Side-chain swaps in a minibinder against a bacterial DNA-binding domain

The target is a bacterial methylated-DNA-[protein]-cysteine S-methyltransferase DNA binding domain-containing protein.

Target sequence: MLKAGTANANYQRIWATVKAIPRGKVASYGQIADLAGLPGKARLVGRALGFAPKDLAVPWQRVINSQGKISFPPGSEYFEKQKGLLQSEEVVVLNGRIKLKQFQWQPDLTELLFTLQY

Starting binder: SELEFFAGFFLGFYVGDDASDAEIARAYEAIKAALRAGRLPADPSPDLTPEDREELREFPEEYLEYMRQQ

In silico complex, binder last:
Amino acid sequence: MLKAGTANANYQRIWATVKAIPRGKVASYGQIADLAGLPGKARLVGRALGFAPKDLAVPWQRVINSQGKISFPPGSEYFEKQKGLLQSEEVVVLNGRIKLKQFQWQPDLTELLFTLQY
Amino acid sequence: SELEFFAGFFLGFYVGDDASDAEIARAYEAIKAALRAGRLPADPSPDLTPEDREELREFPEEYLEYMRQQ
């Protein structure tokens, strides 16, 4: 019953949006919220990523904050995992930061219409 | 661990995007400690919207239910 609530529907929108980020690109929490139809809900994106079903293979590693920074503390388990996954996608990670000018996902209208369905 | 994964994604309720590494590390440890106790840290970011505050109140119950389903 808890899975069928409004929060669950918003989670599904967020997960689908994150899955649309191309390999080798990143998006901020706020950008994902906007694209999922949930403007102003950047913190909800983080919450949804924590609950992402493992079998859905949501690419949580592609989500960073608005400063291009990995949210986990440097040296922590998930900091190293996110860094390693991004590096395997040829995303440059320097001091826990990603250059958004180079790596931020910039979907065009066709990509949005074909990939995201709201 | 699942707790560490959640704590990282929960940081936005407690620190800003421009927080120092020291601020991030401190908040991360506080969130982990509180979640182990089934609670939330006492000092959320002053920048939370009313909607964020509502979500913050609901999160511990949702997290505990998720953990029971593991």

Every structure and binding outcome here is a computed prediction, and nothing has been measured.

Trial 1. Q: Is the binder with Phe13→Glu and Glu62→Lys predicted to bind more tightly than the starting design? A: No; predicted binding is far weaker. Originally, binder Phe13 rests against target Arg43, while binder Glu62 salt-bridges target Arg47, hydrogen-bonds to Tyr11 and touches Phe51. The variant cannot be placed reliably, so lost aromatic packing and repulsion from Arg47 are only possible explanations.

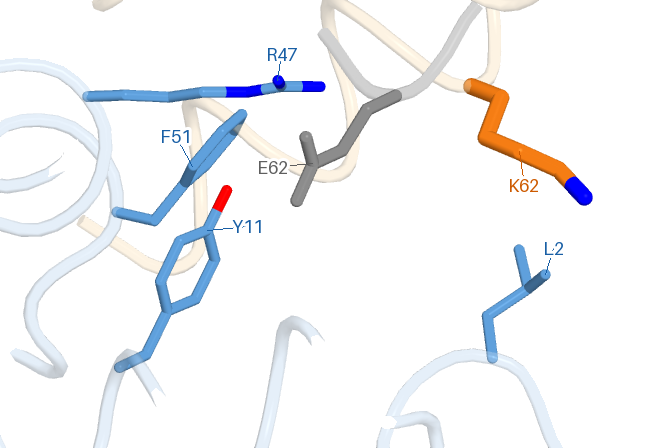
Glu62→Lys overlaid on the earlier pose, with the old side chain gray, the new one orange, and target Tyr11, Arg47 and Phe51 blue. Only one of the repeated predictions is pictured each time, with dashes for its possible hydrogen bonds; some don't hold up in repeat predictions, and the text doesn't count them.

Trial 2. Q: Does Tyr28→Phe outperform the current lead, still the starting design? A: No, they are predicted to perform alike. Without its hydroxyl, this helix 2 ring stays against target Pro73 but leaves Phe72, a contact that appears dispensable.

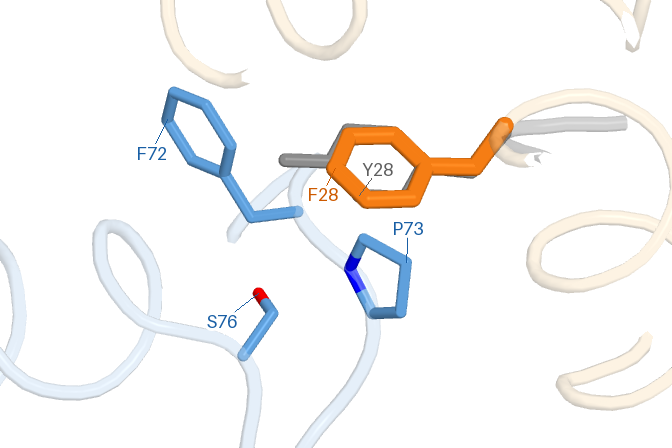
Tyr28→Phe beside target Phe72, Pro73 and Ser76.

Trial 3. Q: Does predicted binding rise after Asp52→Trp and Glu62→Gln, both in helix 3? A: No, it falls sharply. Tryptophan lies against target Lys41, Arg43 and Leu44 but forfeits aspartate's salt bridge to Arg43. Glutamine loses target Tyr11 and trades the Arg47 salt bridge for a hydrogen bond. Although binder Glu55 now pairs with that arginine, removing two acids probably suits this basic surface poorly.

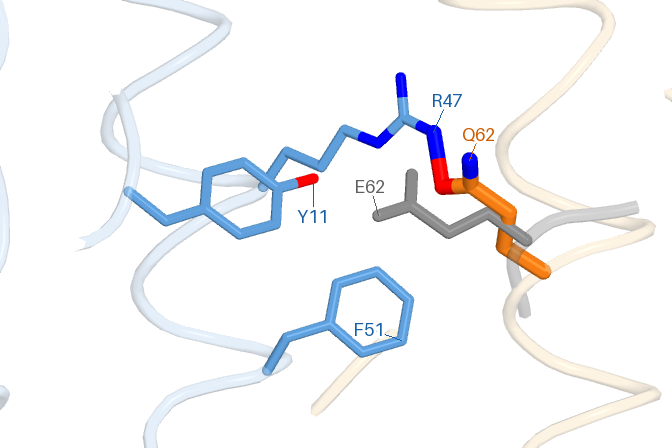
Glu62→Gln with target Tyr11, Arg47 and Phe51.

Trial 4. Q: Is Glu2→Leu at least as good as the current lead? A: Yes, it matches it in the prediction, but is not kept. The salt bridge from helix 1 to target Lys54 disappears and leucine finds no lasting partner, suggesting that this bridge adds little.

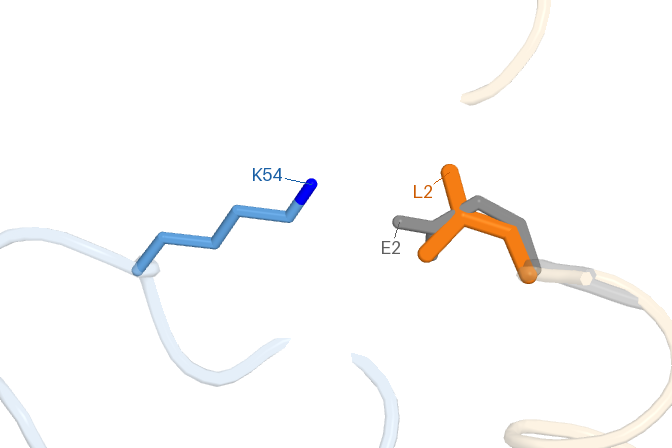
Glu2→Leu near target Lys54.

Trial 5. Q: Should we expect Glu4→Asp to improve the binder? A: No, expect no meaningful change. Either acid in helix 1 touches target Tyr78 and sits near Glu77, so shortening the side chain leaves the like charges close together.

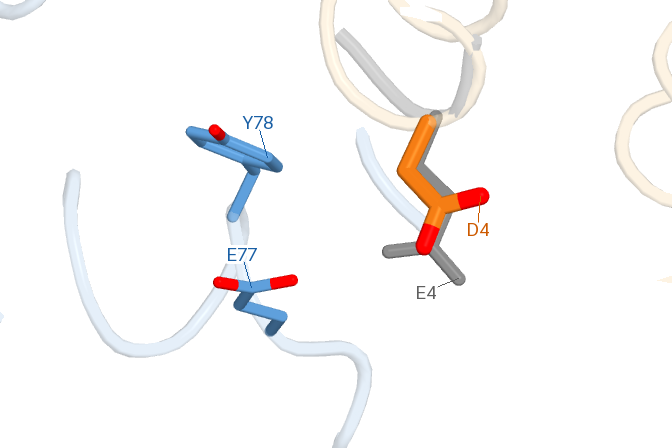
Glu4→Asp beside target Glu77 and Tyr78.

Trial 6. Q: Do Gly12→Leu and Phe13→Trp make the binder hold more tightly? A: Yes, predicted binding is tighter, and this becomes the current lead. Leucine keeps glycine's backbone hydrogen bond to target Arg43 and adds packing against Tyr29 and Arg43. Tryptophan covers that arginine as phenylalanine does. Elsewhere, binder Phe5 reaches target Phe72, while binder Glu55 leaves target Leu44. Fuller packing along helix 1 plausibly helps, though neither swap is tested alone.

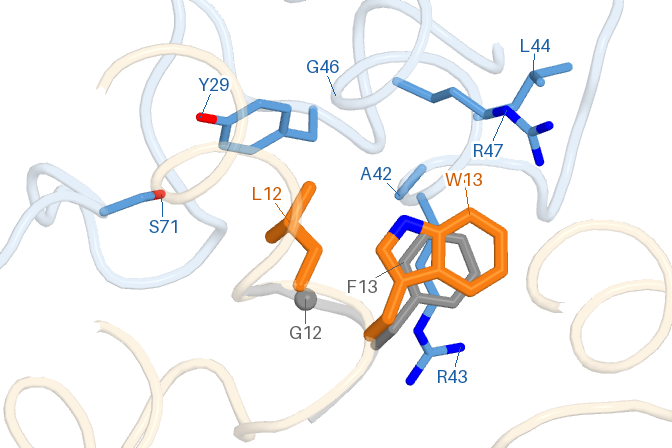
Gly12→Leu and Phe13→Trp among target Tyr29, Arg43 and their neighbors.

Trial 7. Q: Does the variant with Phe5→Thr and Gln70→Glu outperform the current lead? A: No, it is predicted to underperform. Binder Phe5, in helix 1, nestles among target Gly50, Trp60, Phe72 and Tyr78, whereas threonine offers only a hydrogen bond to Tyr78. Binder Ser1 also loses its backbone bond to target Glu77. The binder's last residue has no stable contact in either form, so lost aromatic packing is a likely but unisolated cause.

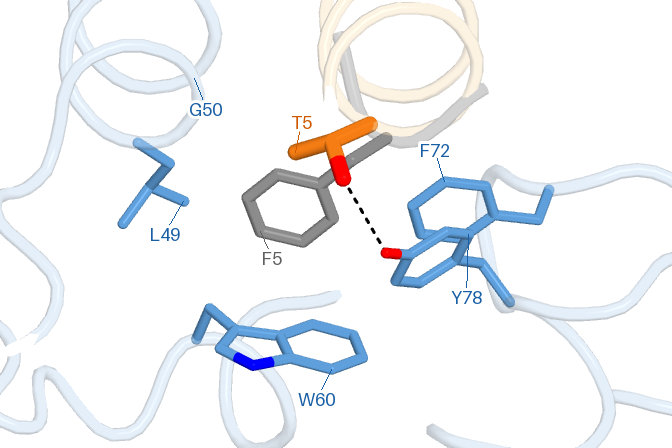
Phe5→Thr among target Gly50, Trp60, Phe72 and Tyr78.

Trial 8. Q: Does computed binding rise after Trp13→Gln and Glu55→Gln? A: No, it falls steeply. Binder Gln13 still touches target Arg43, but has no ring to lay against the cation. In helix 3, binder Gln55 gives up the salt bridge to target Lys41 and only grazes Arg47. Binder Phe5 and Ala19 also lose target Phe72 and Lys69, respectively. Either swap could be responsible.

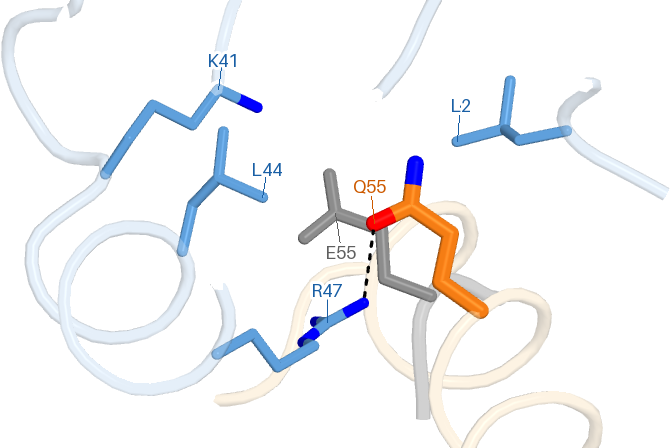
Glu55→Gln with target Lys41, Leu44 and Arg47.

Trial 9. Q: Does Tyr66→Phe meet the bar set by the current lead? A: Yes, it is predicted to match the lead, which stays unchanged. Either ring in helix 3 leans on target Phe51, so the hydroxyl seems unnecessary. Binder Trp13 gains a hydrogen bond to the target's Arg43 backbone, while binder Phe5 and Ala19 again lose target Phe72 and Lys69.

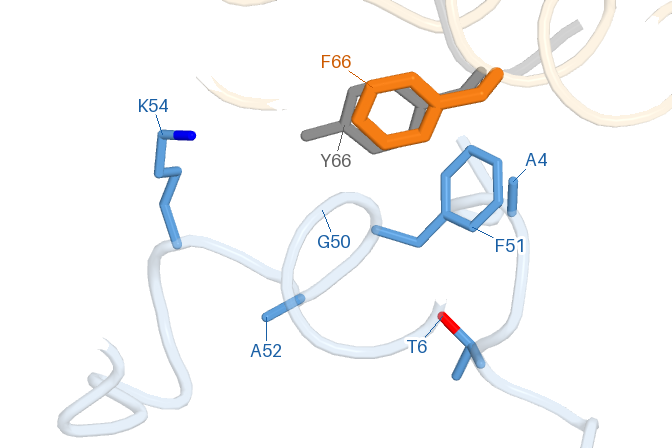
Tyr66→Phe near target Gly50, Phe51 and Lys54.

Trial 10. Q: If we introduce Asp17→Gln and Leu48→Asp, both in loops, should the binder improve? A: No, expect a large decline. In the lead, binder Asp17 hydrogen-bonds to target Asn65 and Ser66, and binder Leu48 lies against target Arg43. The variant has no trustworthy bound structure, so disruption of either site remains conjecture.

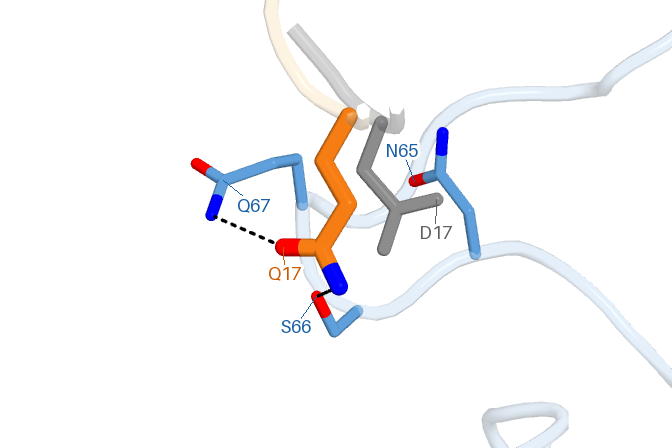
Asp17→Gln beside target Asn65, Ser66 and Gln67.

Trial 11. Q: Does the Arg68→Phe variant bind more tightly than the current lead? A: No, modelled binding is essentially unchanged. Neither side chain, late in helix 3, engages the target consistently, and binder Phe5 slips from target Phe72 without evident cost.

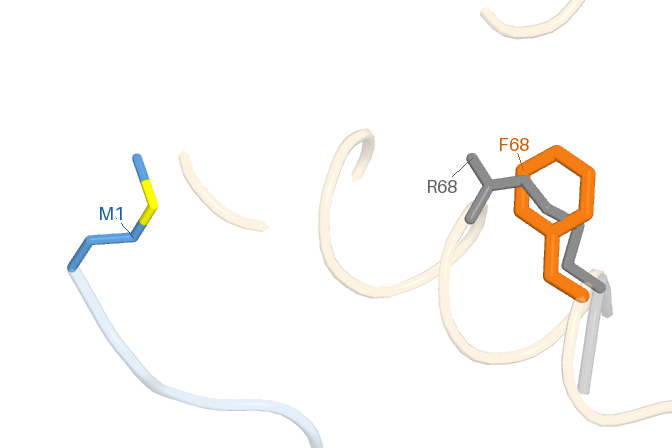
Arg68→Phe with target Met1.

Trial 12. Q: Does Arg68→Lys outperform the current lead? A: No, they perform alike in the prediction. Lysine keeps the positive charge and likewise finds no regular partner, consistent with a tolerant position outside the interface.

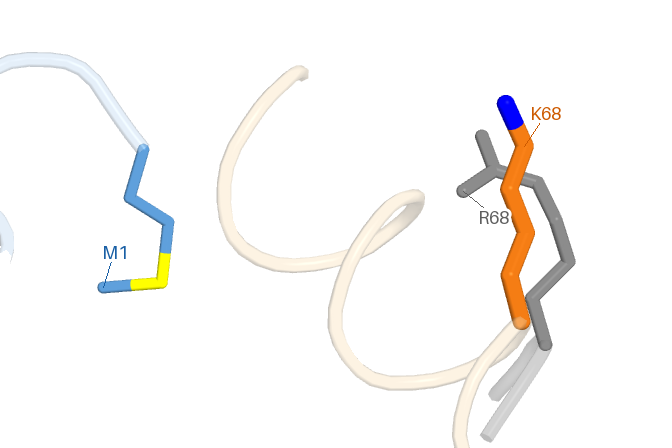
Arg68→Lys with target Met1.

Trial 13. Q: Does predicted binding rise after Gly16→Pro and Leu64→Ala? A: Yes, it rises, and both swaps join the current lead. Neither position holds a target contact before or after. Elsewhere, binder Asp18 meets target Gln67 and binder Ser45 hydrogen-bonds to target Arg43, while binder Ala19 releases target Lys69. Proline may stiffen its loop, or alanine may let helix 3 settle differently; the contacts cannot decide.

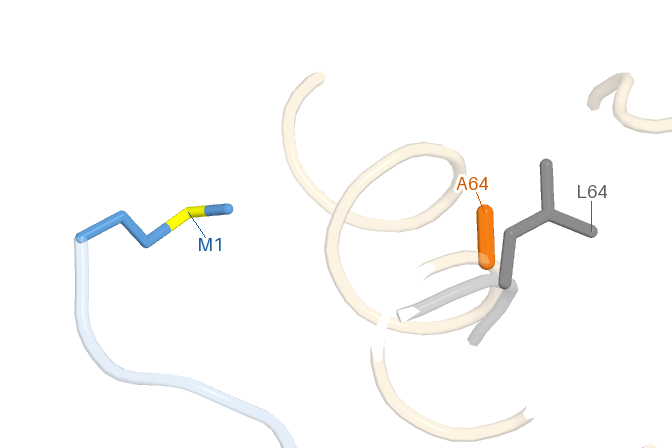
Leu64→Ala with target Met1.

Trial 14. Q: Is Pro60→Val at least as good as the current lead? A: Yes, it is predicted to surpass it and becomes the new lead. Neither residue steadily touches the target, so the effect is presumably indirect, perhaps through restoring a backbone NH in helix 3. Binder Glu58 gains a salt bridge to target Arg47, and binder Ala19 regains target Lys69. Binder Ser1, Phe9 and Ser45 lose contacts with target Tyr78, Trp60 and Arg43, respectively.

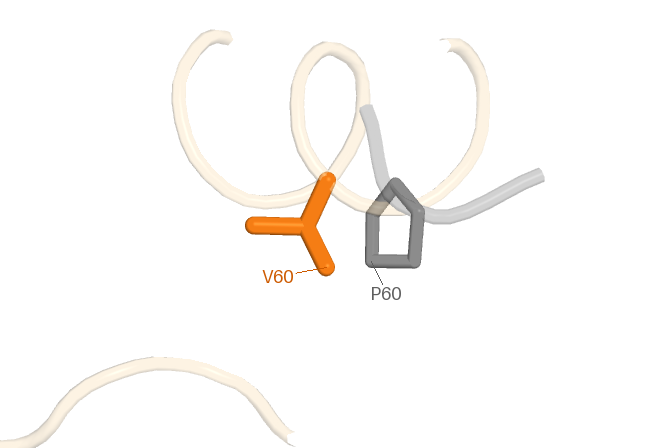
Pro60→Val, with no target residue near enough to draw.

Trial 15. Q: Should we expect improvement from Gly8→Tyr and Glu62→Lys? A: No, expect a decline. Where glycine in helix 1 only brushes target Ser71 and Phe72, tyrosine presses against both and hydrogen-bonds to Tyr29. However, binder Phe5 and Phe9 lose target Phe72, and binder Lys62 keeps target Phe51 but loses Tyr11 and Arg47. Charge reversal, crowding by the new ring, or both may outweigh the gains.

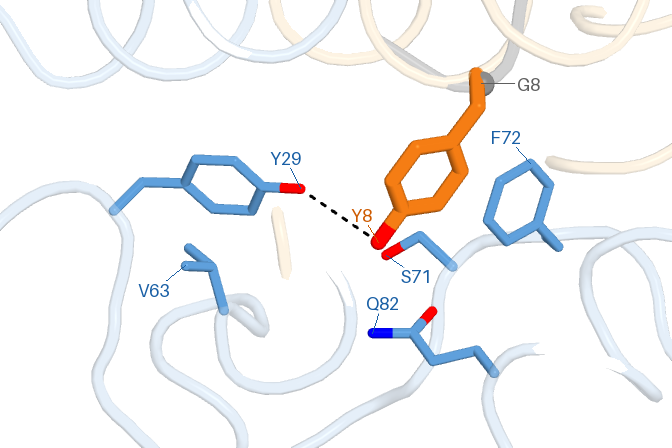
Gly8→Tyr among target Tyr29, Ser71 and Phe72.

Trial 16. Q: Do Phe9→Gln and Leu48→Tyr tighten binding relative to the current lead? A: No; predicted binding is weaker. Binder Phe9, in helix 1, fits among target Tyr29, Gly46, Leu49, Gly50 and Phe72, but glutamine retains only Gly46. Tyrosine loses leucine's contact with target Arg43, and binder Asp47 loses its salt bridge there too. Poorer nonpolar packing at either site could contribute.

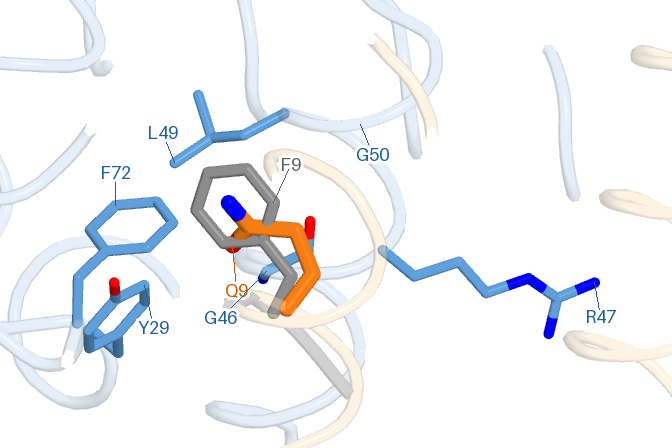
Phe9→Gln among target Tyr29, Gly46, Leu49 and Phe72.

Trial 17. Q: Does Ile24→Phe outperform the current lead? A: No, their predicted binding is alike, and the lead stands. This helix 2 position moves from target Pro73 to Lys69 and Ser71. Binder Ala25 and Tyr28 pick up target Pro73 and Phe72, respectively, while binder Ala19 loses target Lys69, in what seems an even trade.

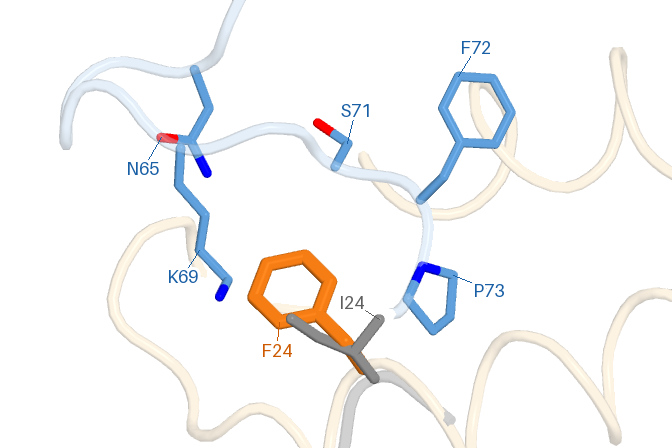
Ile24→Phe near target Lys69, Ser71 and Pro73.

The best design carries Gly12→Leu, Phe13→Trp, Gly16→Pro, Pro60→Val and Leu64→Ala. It is predicted to bind far better than the start, with a confidently modelled interface.

Final binder: SELEFFAGFFLLWYVPDDASDAEIARAYEAIKAALRAGRLPADPSPDLTPEDREELREFVEEYAEYMRQQ

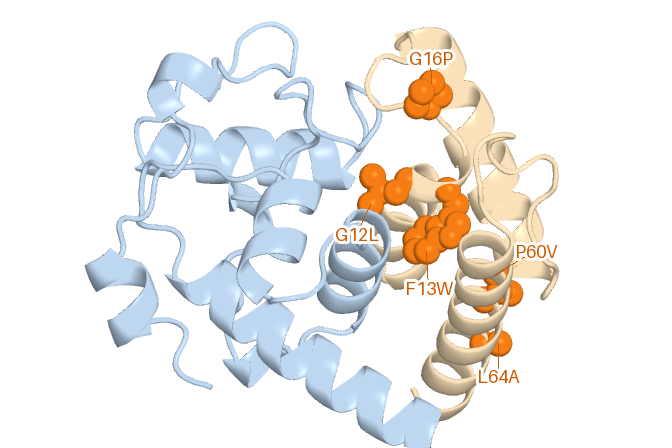
The final complex, with the target pale blue, the binder pale orange and the changed side chains as orange spheres.

The predictions favor a large nonpolar face on binder helix 1: aromatic rings at positions 5 and 9 for the target patch around Gly50 and Phe72, and leucine at 12 with tryptophan at 13 against target Arg43. They favor acids at binder positions 52, 55 and 62, facing target Arg43, Lys41 and Arg47, respectively. They also favor keeping binder Asp17 beside target Asn65 and Ser66, and binder Leu48 on target Arg43. Away from direct contact, they prefer binder Val60, and Pro16 together with Ala64, while positions 2, 4, 24, 28, 66 and 68 tolerate the swaps tried.

Most of this evidence comes from paired swaps, so individual contributions remain uncertain. Overall, the predictions argue against making the binder's rings at 5, 9 and 13 into small or flexible polar side chains, and against neutralizing or reversing the helix 3 acids that face the target's basic surface.